The binder started out covering a largely helical surface of an Immunity protein 30 domain-containing protein from Capnocytophaga, where aromatic rings and leucines lie among lysine, arginine and other polar side chains. Every structure and binding outcome below was computed rather than measured.

Target sequence: MIEKDYLKRQIDLFFEELTALLSKKPAKEEQLKYLDYLAEKYTPHTLTYFINTPTETILLAYKNSEDTLEIISELLFFFDDKTTLQKTADIIKYLNRSSKEYSFRRNTHLQELIHKLQ

Starting binder, a 125-residue nanobody: EVQLVESGGGLVQPGGSLTLSCAASGFTVSSNAMAWYRQAPGKKRELVAGIFTNGSIYYMDSVKGRFTISRDNAKNSVYLQMNSLRAEDTAVYYCATLIKYHLIISGSNSGLILWGQGTLVTVSS

The predicted pose of the binder on its target:
């Protein structure tokens, strides 16, 4: 049994890779490929799985893994169809209620989502 | 080029007051969420206060009632008024925002956090 306590947390590594993506400002096709890579690396499922799975199912599956929910919300934030916008907003609202840490980024994104859903 | 420049740090006695300033260039503070963070020696950088584009404001619990975040759109600046300072407020203070990156897929803006260079606040008798 080897613990990964001496390694960076998975969410920190995820944000390092997301930062690299955003800094390069890649074209849409490259963005999609990288998002698929991140989903498969940092979650148990594909990006398509999260897009098509009901929000309530996702929340129930990961209610005890807030880092995974955060990662899912960041990946889904890249999509703007009404169903996905609502899913992302609902996950962020759940995280805001359940997390002890206030997140400037998460709340900035939520305000963007609320505006787009109006 | 986008930039944040903090100023106003210094040495102050407990119970004193200090005003930090953050001048922004390359974007407008009225159109972006702005924040102050701080980092004490040996501790993680922590969010102190945020002001959002809709005018809503966040404060961490330990500074509520003592600190006030505000912005001046004409000067393109954000301020942190710190009153009733305590030794525990000693830290380097950073102004921050999210640099907006237009997400081609969604049309939404996501971003990377941009930090200023920091300004040191020391609260000591």
């Amino acid at each position: 049994m080897i613990e990964k306590d001496y390694l960076k947390r998975q969410i920190d590594l995820f944000f390092e890779e997301l930062t690299a993506l955003l800094s390069k400002k890649p074209a849409k096709e490259e963005q999609l490929k990288y998002l698929d890579y991140l989903a498969e690396k940092y979650t148990p499922h594909t990006l398509t799985y999260f897009i098509n799975t009901p929000t309530e199912t996702i929340l129930l599956a990961y209610k005890n893994s807030e880092d995974t929910l955060e990662i899912i919300s960041e990946l889904l934030f890249f999509f703007d169809d009404k169903t996905t916008l609502q899913k992302t907003a609902d996950i962020i609202k759940y995280l805001n209620r359940s997390s002890k840490e206030y997140s400037f980024r998460r709340n900035t994104h939520l305000q963007e989502l609320i505006h787009k859903l109006q | 080029e986008v930039q944040l420049v903090e100023s106003g740090g210094g040495l102050v006695q407990p119970g004193g007051s200090l005003t930090l300033s953050c001048a922004a260039s390359g974007f407008t503070v009225s159109s972006n969420a702005m924040a102050w963070y701080r980092q004490a020696p040996g501790k993680k950088r922590e969010l102190v206060a945020g002001i959002f584009t809709n005018g809503s404001i966040y404060y961490m619990d330990s500074v509520k009632g003592r600190f006030t975040i505000s912005r001046d759109n004409a000067k393109n600046s954000v301020y942190l008024q710190m009153n009733s300072l305590r030794a525990e407020d000693t830290a380097v203070y950073y102004c921050a925002t999210l640099i907006k990156y237009h997400l081609i897929i969604s049309g939404s803006n996501s971003g990377l956090i941009l930090w200023g260079q920091g300004t040191l606040v020391t609260v000591s008798s």

Residues are numbered sequentially along each chain, not by an antibody scheme. Each mutant was made from the best design so far, called the template, and compared with it.

## Mutant 1

Bearing Ala33 to Val, Ala35 to Trp and Ile105 to Met, the binder was predicted to bind far less strongly. Both CDR1 alanines had rested against target Phe104, and binder Ile105 against a patch including target Leu32, Phe78 and Phe79. No reliable pose emerged, possibly because the larger CDR1 side chains crowded Phe104.

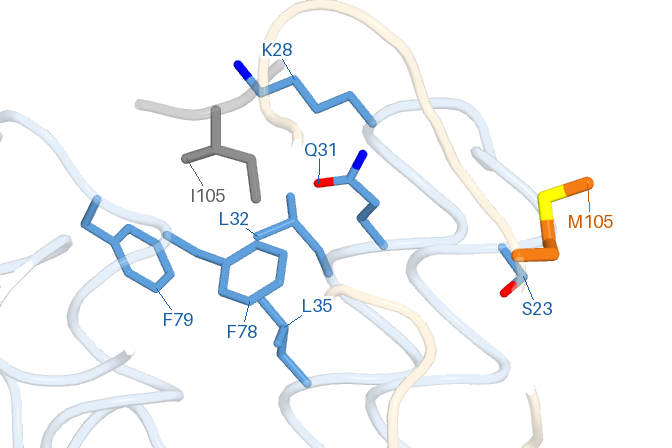
Ile105 to Met overlaid on the template's pose near target Leu32, Phe78 and Phe79, with the old side chain gray, the new one orange and target residues blue. Dashes in these pictures mark polar contacts in a single prediction; the discussion ignores those that don't recur across predictions.

## Mutant 2

The Ile105 to Val variant showed essentially unchanged predicted binding. This CDR3 residue lost target Lys28 but kept Gln31, Leu32, Phe78 and Phe79, suggesting that a smaller branched side chain sufficed for the mostly hydrophobic patch.

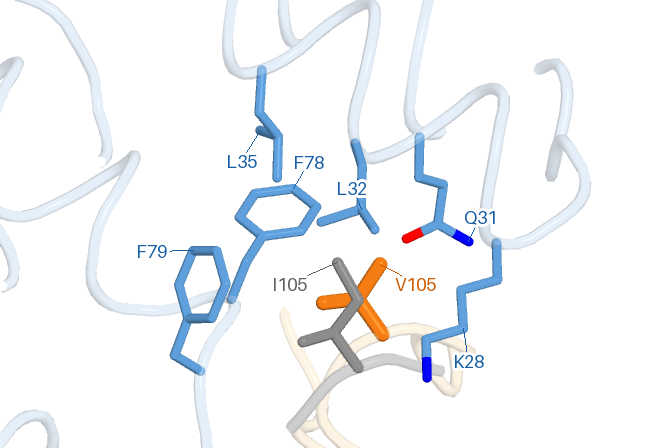
Ile105 to Val beside target Lys28, Leu32, Phe78 and Phe79.

## Mutant 3

Modeled next were Leu103 to Ile, Ser108 to Ala and Leu112 to Ile, which appeared to leave binding unaffected. All three CDR3 positions kept their packing, and binder Ile112 added target Ser23. Binder Ala108 traded serine's hydrogen bond to target Lys116 for simple contact.

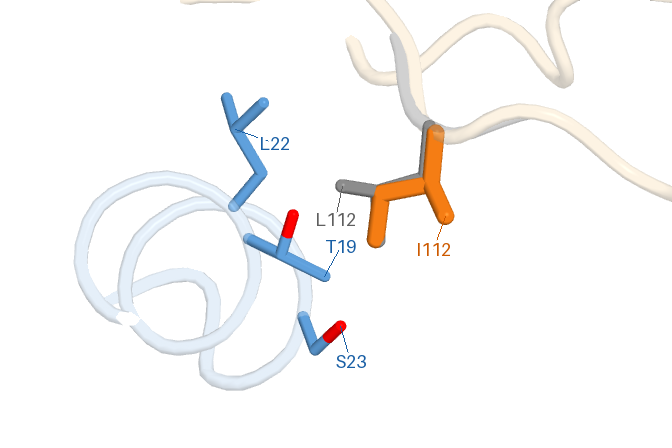
Leu112 to Ile beside target Thr19, Leu22 and Ser23.

## Mutant 4

Phe52 to Asn, Ile105 to Val, Ser106 to Met and Gly111 to Tyr were together predicted to be highly detrimental relative to the template. In CDR2, Phe52 had spanned target Tyr102, Phe104, Asn107 and Gln111, while binder Ser106 and Gly111 made backbone hydrogen bonds. The mutant could not be placed with confidence, perhaps through losing the ring or adding bulk to CDR3.

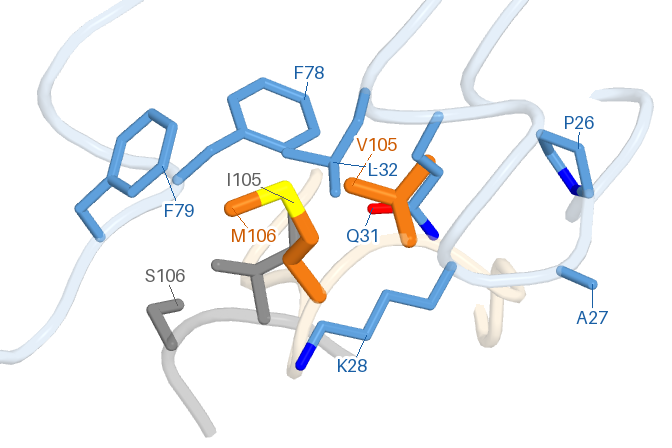
Ser106 to Met and Ile105 to Val overlaid on the template's pose near target Lys28, Phe78 and Phe79.

## Mutant 5

Due to Phe52 to Met, Thr53 to Val and Leu98 to Trp, the modeled interaction was severely undermined. Binder Phe52 and Leu98 had both touched target Phe104, whereas binder Thr53 only grazed target Gln111. Reshaping two neighbors of the same ring may explain why no dependable pose was found.

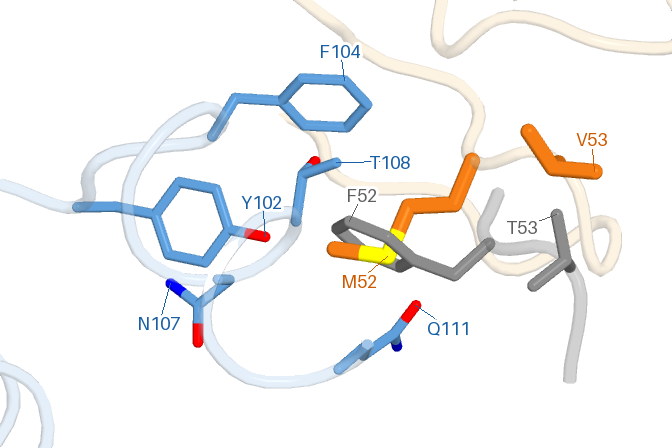
Phe52 to Met and Thr53 to Val near target Phe104, Asn107 and Gln111.

## Mutant 6

With the Leu98 to Val swap, the binder was expected to bind about as strongly as before. The shorter CDR3 side chain kept target Phe104 and Thr108 but no longer reached Arg105. Hydrogen bonds from binder Asn109 to target Glu112 and from binder Ser110 to target Arg105 also disappeared, without evident net cost.

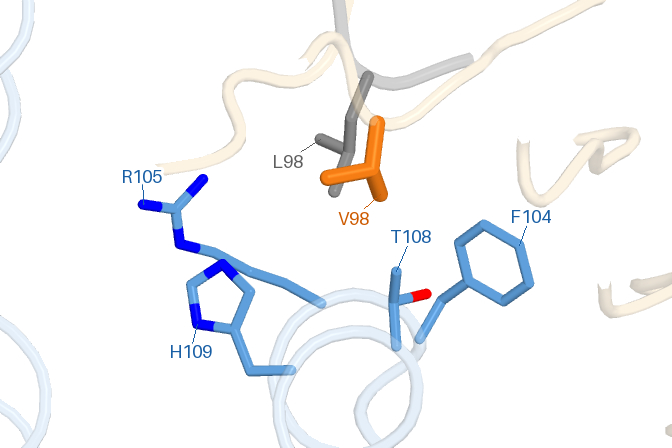
Leu98 to Val beside target Phe104, Arg105 and Thr108.

## Mutant 7

The Leu103 to Tyr variant showed about the same computed binding. This CDR3 residue left target Phe77 and Phe78 to lie against Leu22 and hydrogen-bond to its backbone. The new contacts may have offset the old.

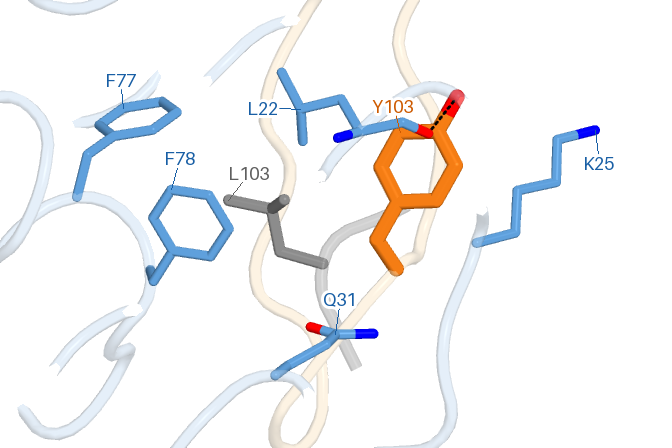
Leu103 to Tyr among target Leu22, Phe77 and Phe78.

## Mutant 8

This model combined Phe52 to Thr, Ile104 to His, Gly107 to Lys and Ser110 to Asp, and binding appeared greatly impaired. It yielded no trustworthy pose. The CDR2 ring was again absent, and a charge replaced the binder serine that had touched target Phe77 and hydrogen-bonded to Arg105 and His109. Either change could have contributed.

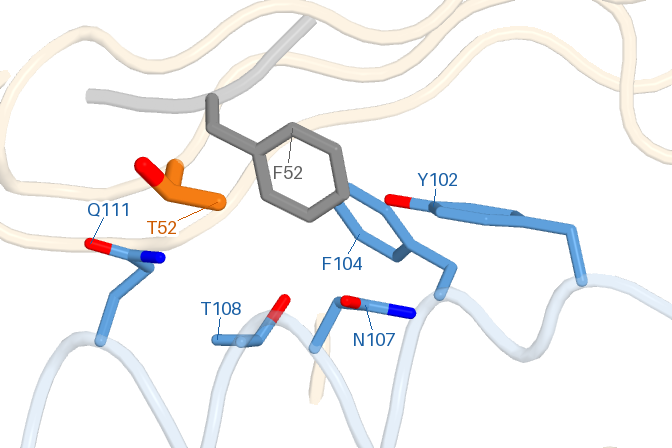
Phe52 to Thr near target Tyr102, Phe104 and Gln111.

## Mutant 9

Relative to the template, Tyr58 to Leu, Tyr101 to Phe, Gly111 to Ala and Leu112 to Asp were predicted to be very harmful. Binder Tyr58 had met target Tyr102, and binder Tyr101 and Leu112 had shared target Leu22. The mutant's placement was uncertain, but aspartate would be expected to suit that hydrophobic contact poorly.

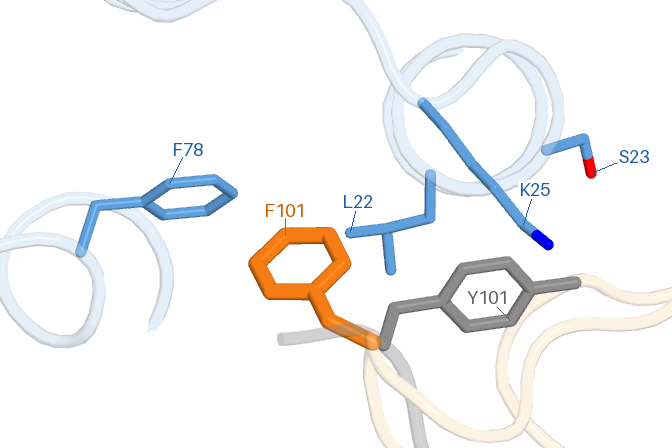
Tyr101 to Phe overlaid on the template's pose near target Leu22 and Lys25.

## Mutant 10

Due to Ile113 to Met, the predicted interaction was reinforced. This CDR3 isoleucine had made no consistent target contact, whereas methionine reached target Phe104, probably because it is longer and more flexible. Binder Leu98 gave up that ring, and binder Phe52 gained target Thr108. This mutant became the template.

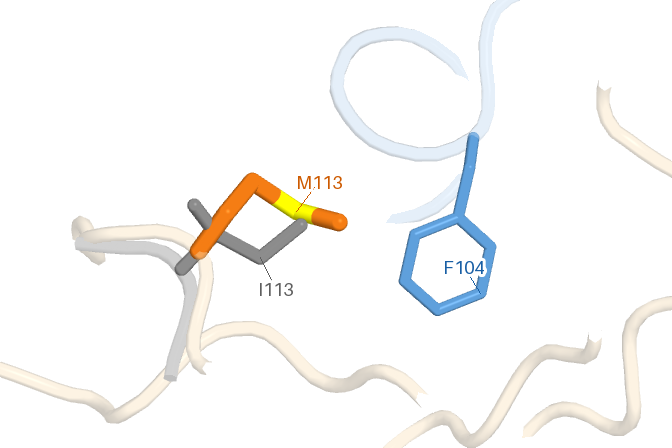
Ile113 to Met beside target Phe104.

## Mutant 11

Carrying Tyr58 to Leu, Leu98 to Trp and Gly107 to Asn, the binder was predicted to bind much more weakly. The original residues had contacted target Tyr102, the Arg105 and Thr108 pair, and Asp80, respectively. No convincing pose remained, as in mutant 9, which shared the Tyr58 swap, although neither mutant isolated it.

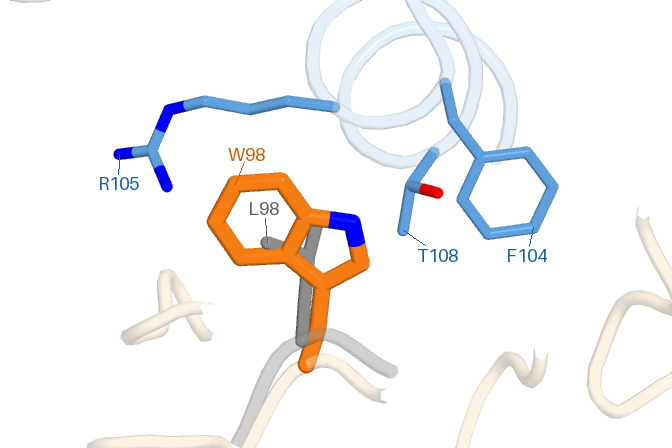
Leu98 to Trp near target Phe104, Arg105 and Thr108.

## Mutant 12

The variant with Phe52 to Met, Leu98 to Phe, Ile104 to Val and Ser108 to Asp showed far poorer predicted binding. Its position on the target was unresolved. Like mutant 5, it removed the CDR2 ring and enlarged binder residue 98, plausibly spoiling the fit around target Phe104 and Thr108.

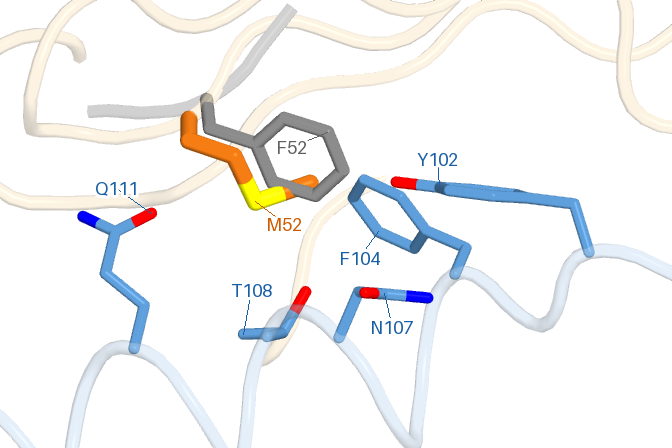
Phe52 to Met near target Phe104, Asn107 and Thr108.

## Mutant 13

Ser110 to Met was modeled alone and appeared to impair binding. The CDR3 serine had touched target Phe77 and hydrogen-bonded to Arg105. Methionine lost the bond but added target Leu18, Leu22 and Phe78. A small polar residue may have fitted better, but mutant 6 lost the same bond harmlessly, so the contacts did not fully explain the decline.

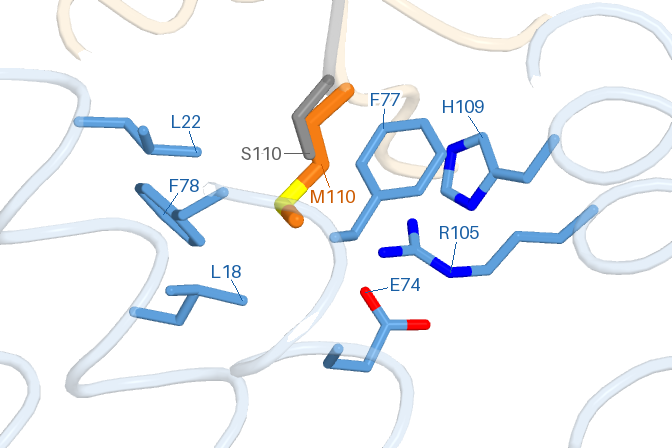
Ser110 to Met among target Leu18, Leu22, Phe77 and Arg105.

## Mutant 14

Leu98 to Trp, Tyr101 to Met, Ile105 to Gln and Asn109 to His were expected to be detrimental compared with the template. Binder Trp98 reached target Phe104 as binder Met113 lost it, and binder Met101 kept tyrosine's partners. The polar Gln105 left the patch around target Phe78, and binder His109 lost the backbone bond to target Glu112. Reduced hydrophobic packing was a plausible cause.

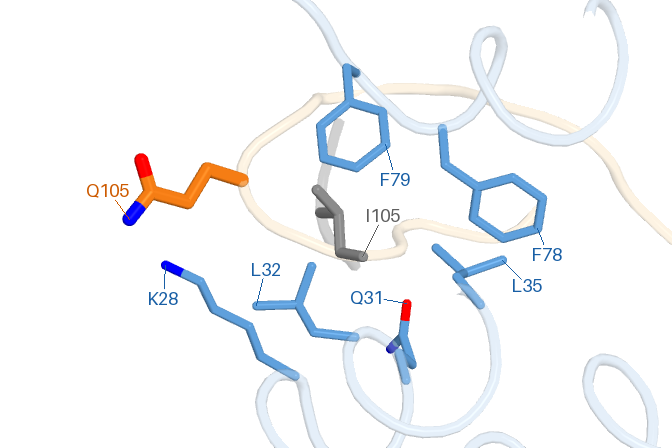
Ile105 to Gln near target Lys28, Leu32, Phe78 and Phe79.

## Mutant 15

Through Leu98 to Val, His102 to Gly and Asn109 to Ser, the computed interaction was greatly reinforced, and the pose shifted. Binder Val98 contacted target Phe104, Arg105 and Thr108, while the new glycine and serine only brushed the target. Binder Leu103 left target Phe77 and Phe78, binder Leu112 gained target Phe15, and binder Ile99 gained target Leu22 and a backbone hydrogen bond to Arg105.

Val98 alone had been neutral on the earlier template, so the smaller side chains may have acted together to let CDR3 resettle. All three swaps were carried forward.

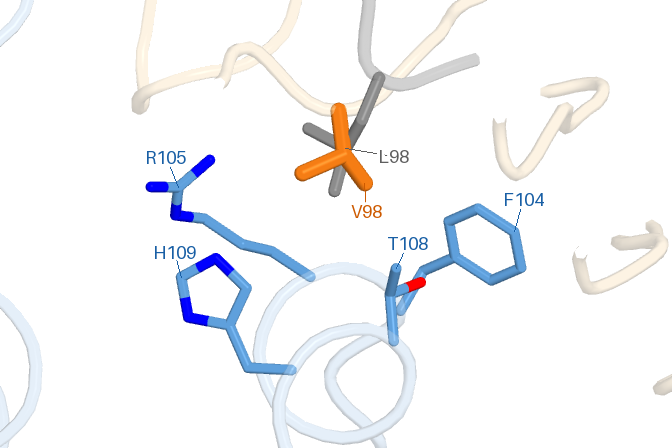
Leu98 to Val beside target Phe104, Arg105 and Thr108.

## Mutant 16

Bearing Lys100 to Arg, Gly102 to Ser, Ile104 to Val and Ile105 to Val, the binder was predicted to bind less strongly. Binder Arg100 formed a salt bridge with target Glu112, but binder residues 102 and 105 made no lasting contact, and binder Tyr101 lost target Lys25. Loosening this stretch of CDR3 may have outweighed the new charge pair.

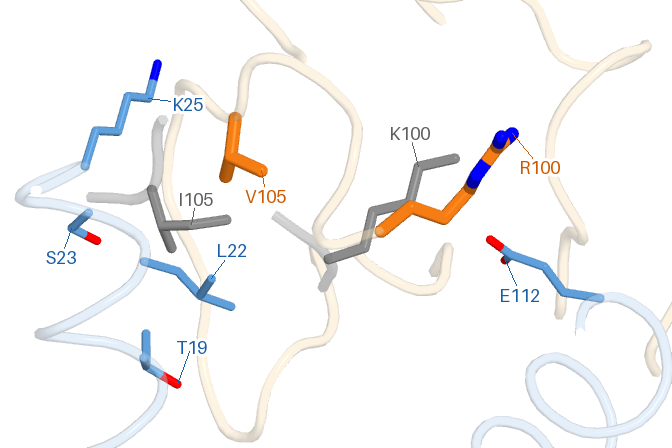
Lys100 to Arg and Ile105 to Val with target Ser23, Lys25 and Glu112.

## Mutant 17

The variant with Ile57 to Leu, Tyr101 to Arg, Ile104 to Val and Ile105 to Val showed better predicted binding. Binder Arg101 gave up target Leu22, kept Lys25, and hydrogen-bonded to Gln31 and the Pro26 backbone. Binder Leu103 gained a backbone bond to target Ser23, which the valines only skimmed, and binder Leu57 made no steady contact. Arginine's reach and hydrogen-bond donors offered the likeliest explanation, though it was not tested alone. All four swaps entered the template.

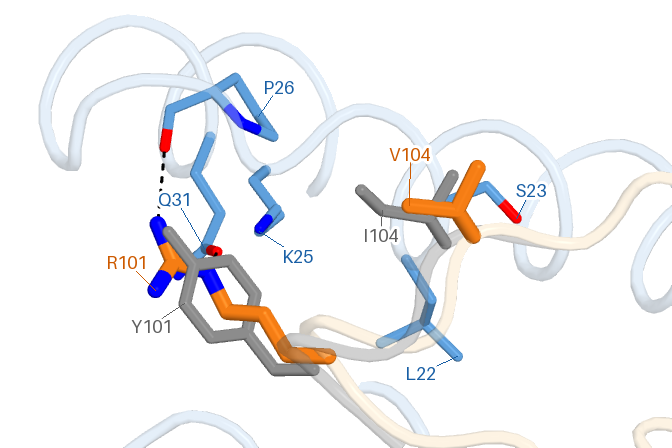
Tyr101 to Arg and Ile104 to Val with target Ser23, Lys25, Pro26 and Gln31.

## Mutant 18

Modeled here were Tyr58 to Phe, Lys100 to Tyr, Gly102 to Leu and Ser109 to Asp, which appeared to impair binding severely. Binder residues 58 and 109 kept their partners, and binder Tyr100 gained target Phe77, Thr108, His109 and Glu112. However, binder Leu102 lost glycine's backbone bond to target Leu22, and the neighboring bonds to target Pro26 and Ser23 also vanished. A side chain at binder position 102 may have prevented the loop's close approach.

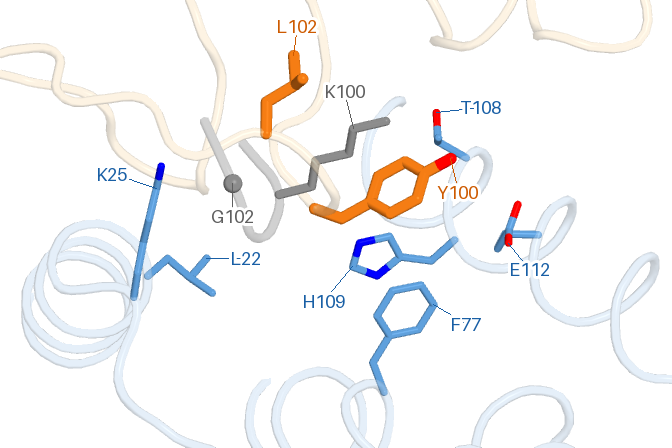
Lys100 to Tyr and Gly102 to Leu with target Leu22, Phe77 and Glu112.

## What the predictions favor

Mutant 17 was the best design, with a confidently modeled interface and far better predicted binding than the start. It carried Ile57 to Leu, Leu98 to Val, Tyr101 to Arg, His102 to Gly, Ile104 to Val, Ile105 to Val, Asn109 to Ser and Ile113 to Met.

Final sequence: EVQLVESGGGLVQPGGSLTLSCAASGFTVSSNAMAWYRQAPGKKRELVAGIFTNGSLYYMDSVKGRFTISRDNAKNSVYLQMNSLRAEDTAVYYCATVIKRGLVVSGSSSGLMLWGQGTLVTVSS

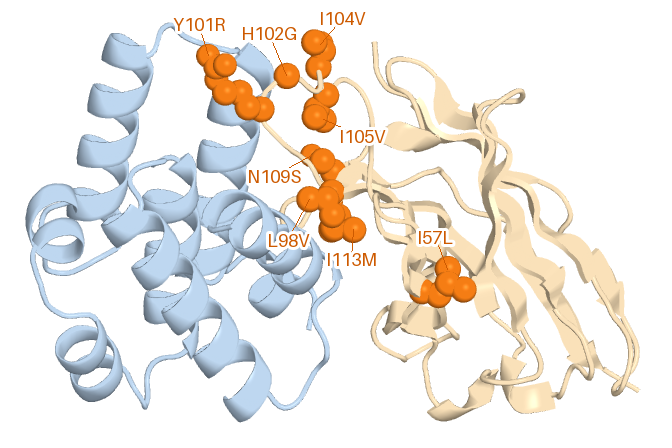
The final complex, with the target pale blue, the binder pale orange and side chains that differ from the start as orange spheres.

The predictions favor a binder that surrounds target Phe104 with hydrophobic residues: small Ala33 and Ala35, aliphatic Leu47 and Val98, and aromatic Phe52, with binder Tyr58 against target Tyr102. Methionine at binder position 113 helped when introduced, although its Phe104 contact was not evident in the final interface.

In CDR3, they favor aliphatic residues at 99 and 112 to cover target Phe15, Leu18 and Leu22, with backbone hydrogen bonds to target Arg105. They also favor a long hydrogen-bond donor at binder position 101 and glycine at 102, where the loop bonded to target Leu22, Ser23, Pro26 and Gln31.

They disfavor methionine at binder position 110, at least in the earlier pose. On the weaker evidence of combined swaps, they argue against enlarging binder residues 33, 35, 98 or 102, removing the rings at 52 or 58, and placing aspartate at 112. Extra packing or a salt bridge gave no predicted benefit when the loop lost contacts around target Leu22 and Lys25.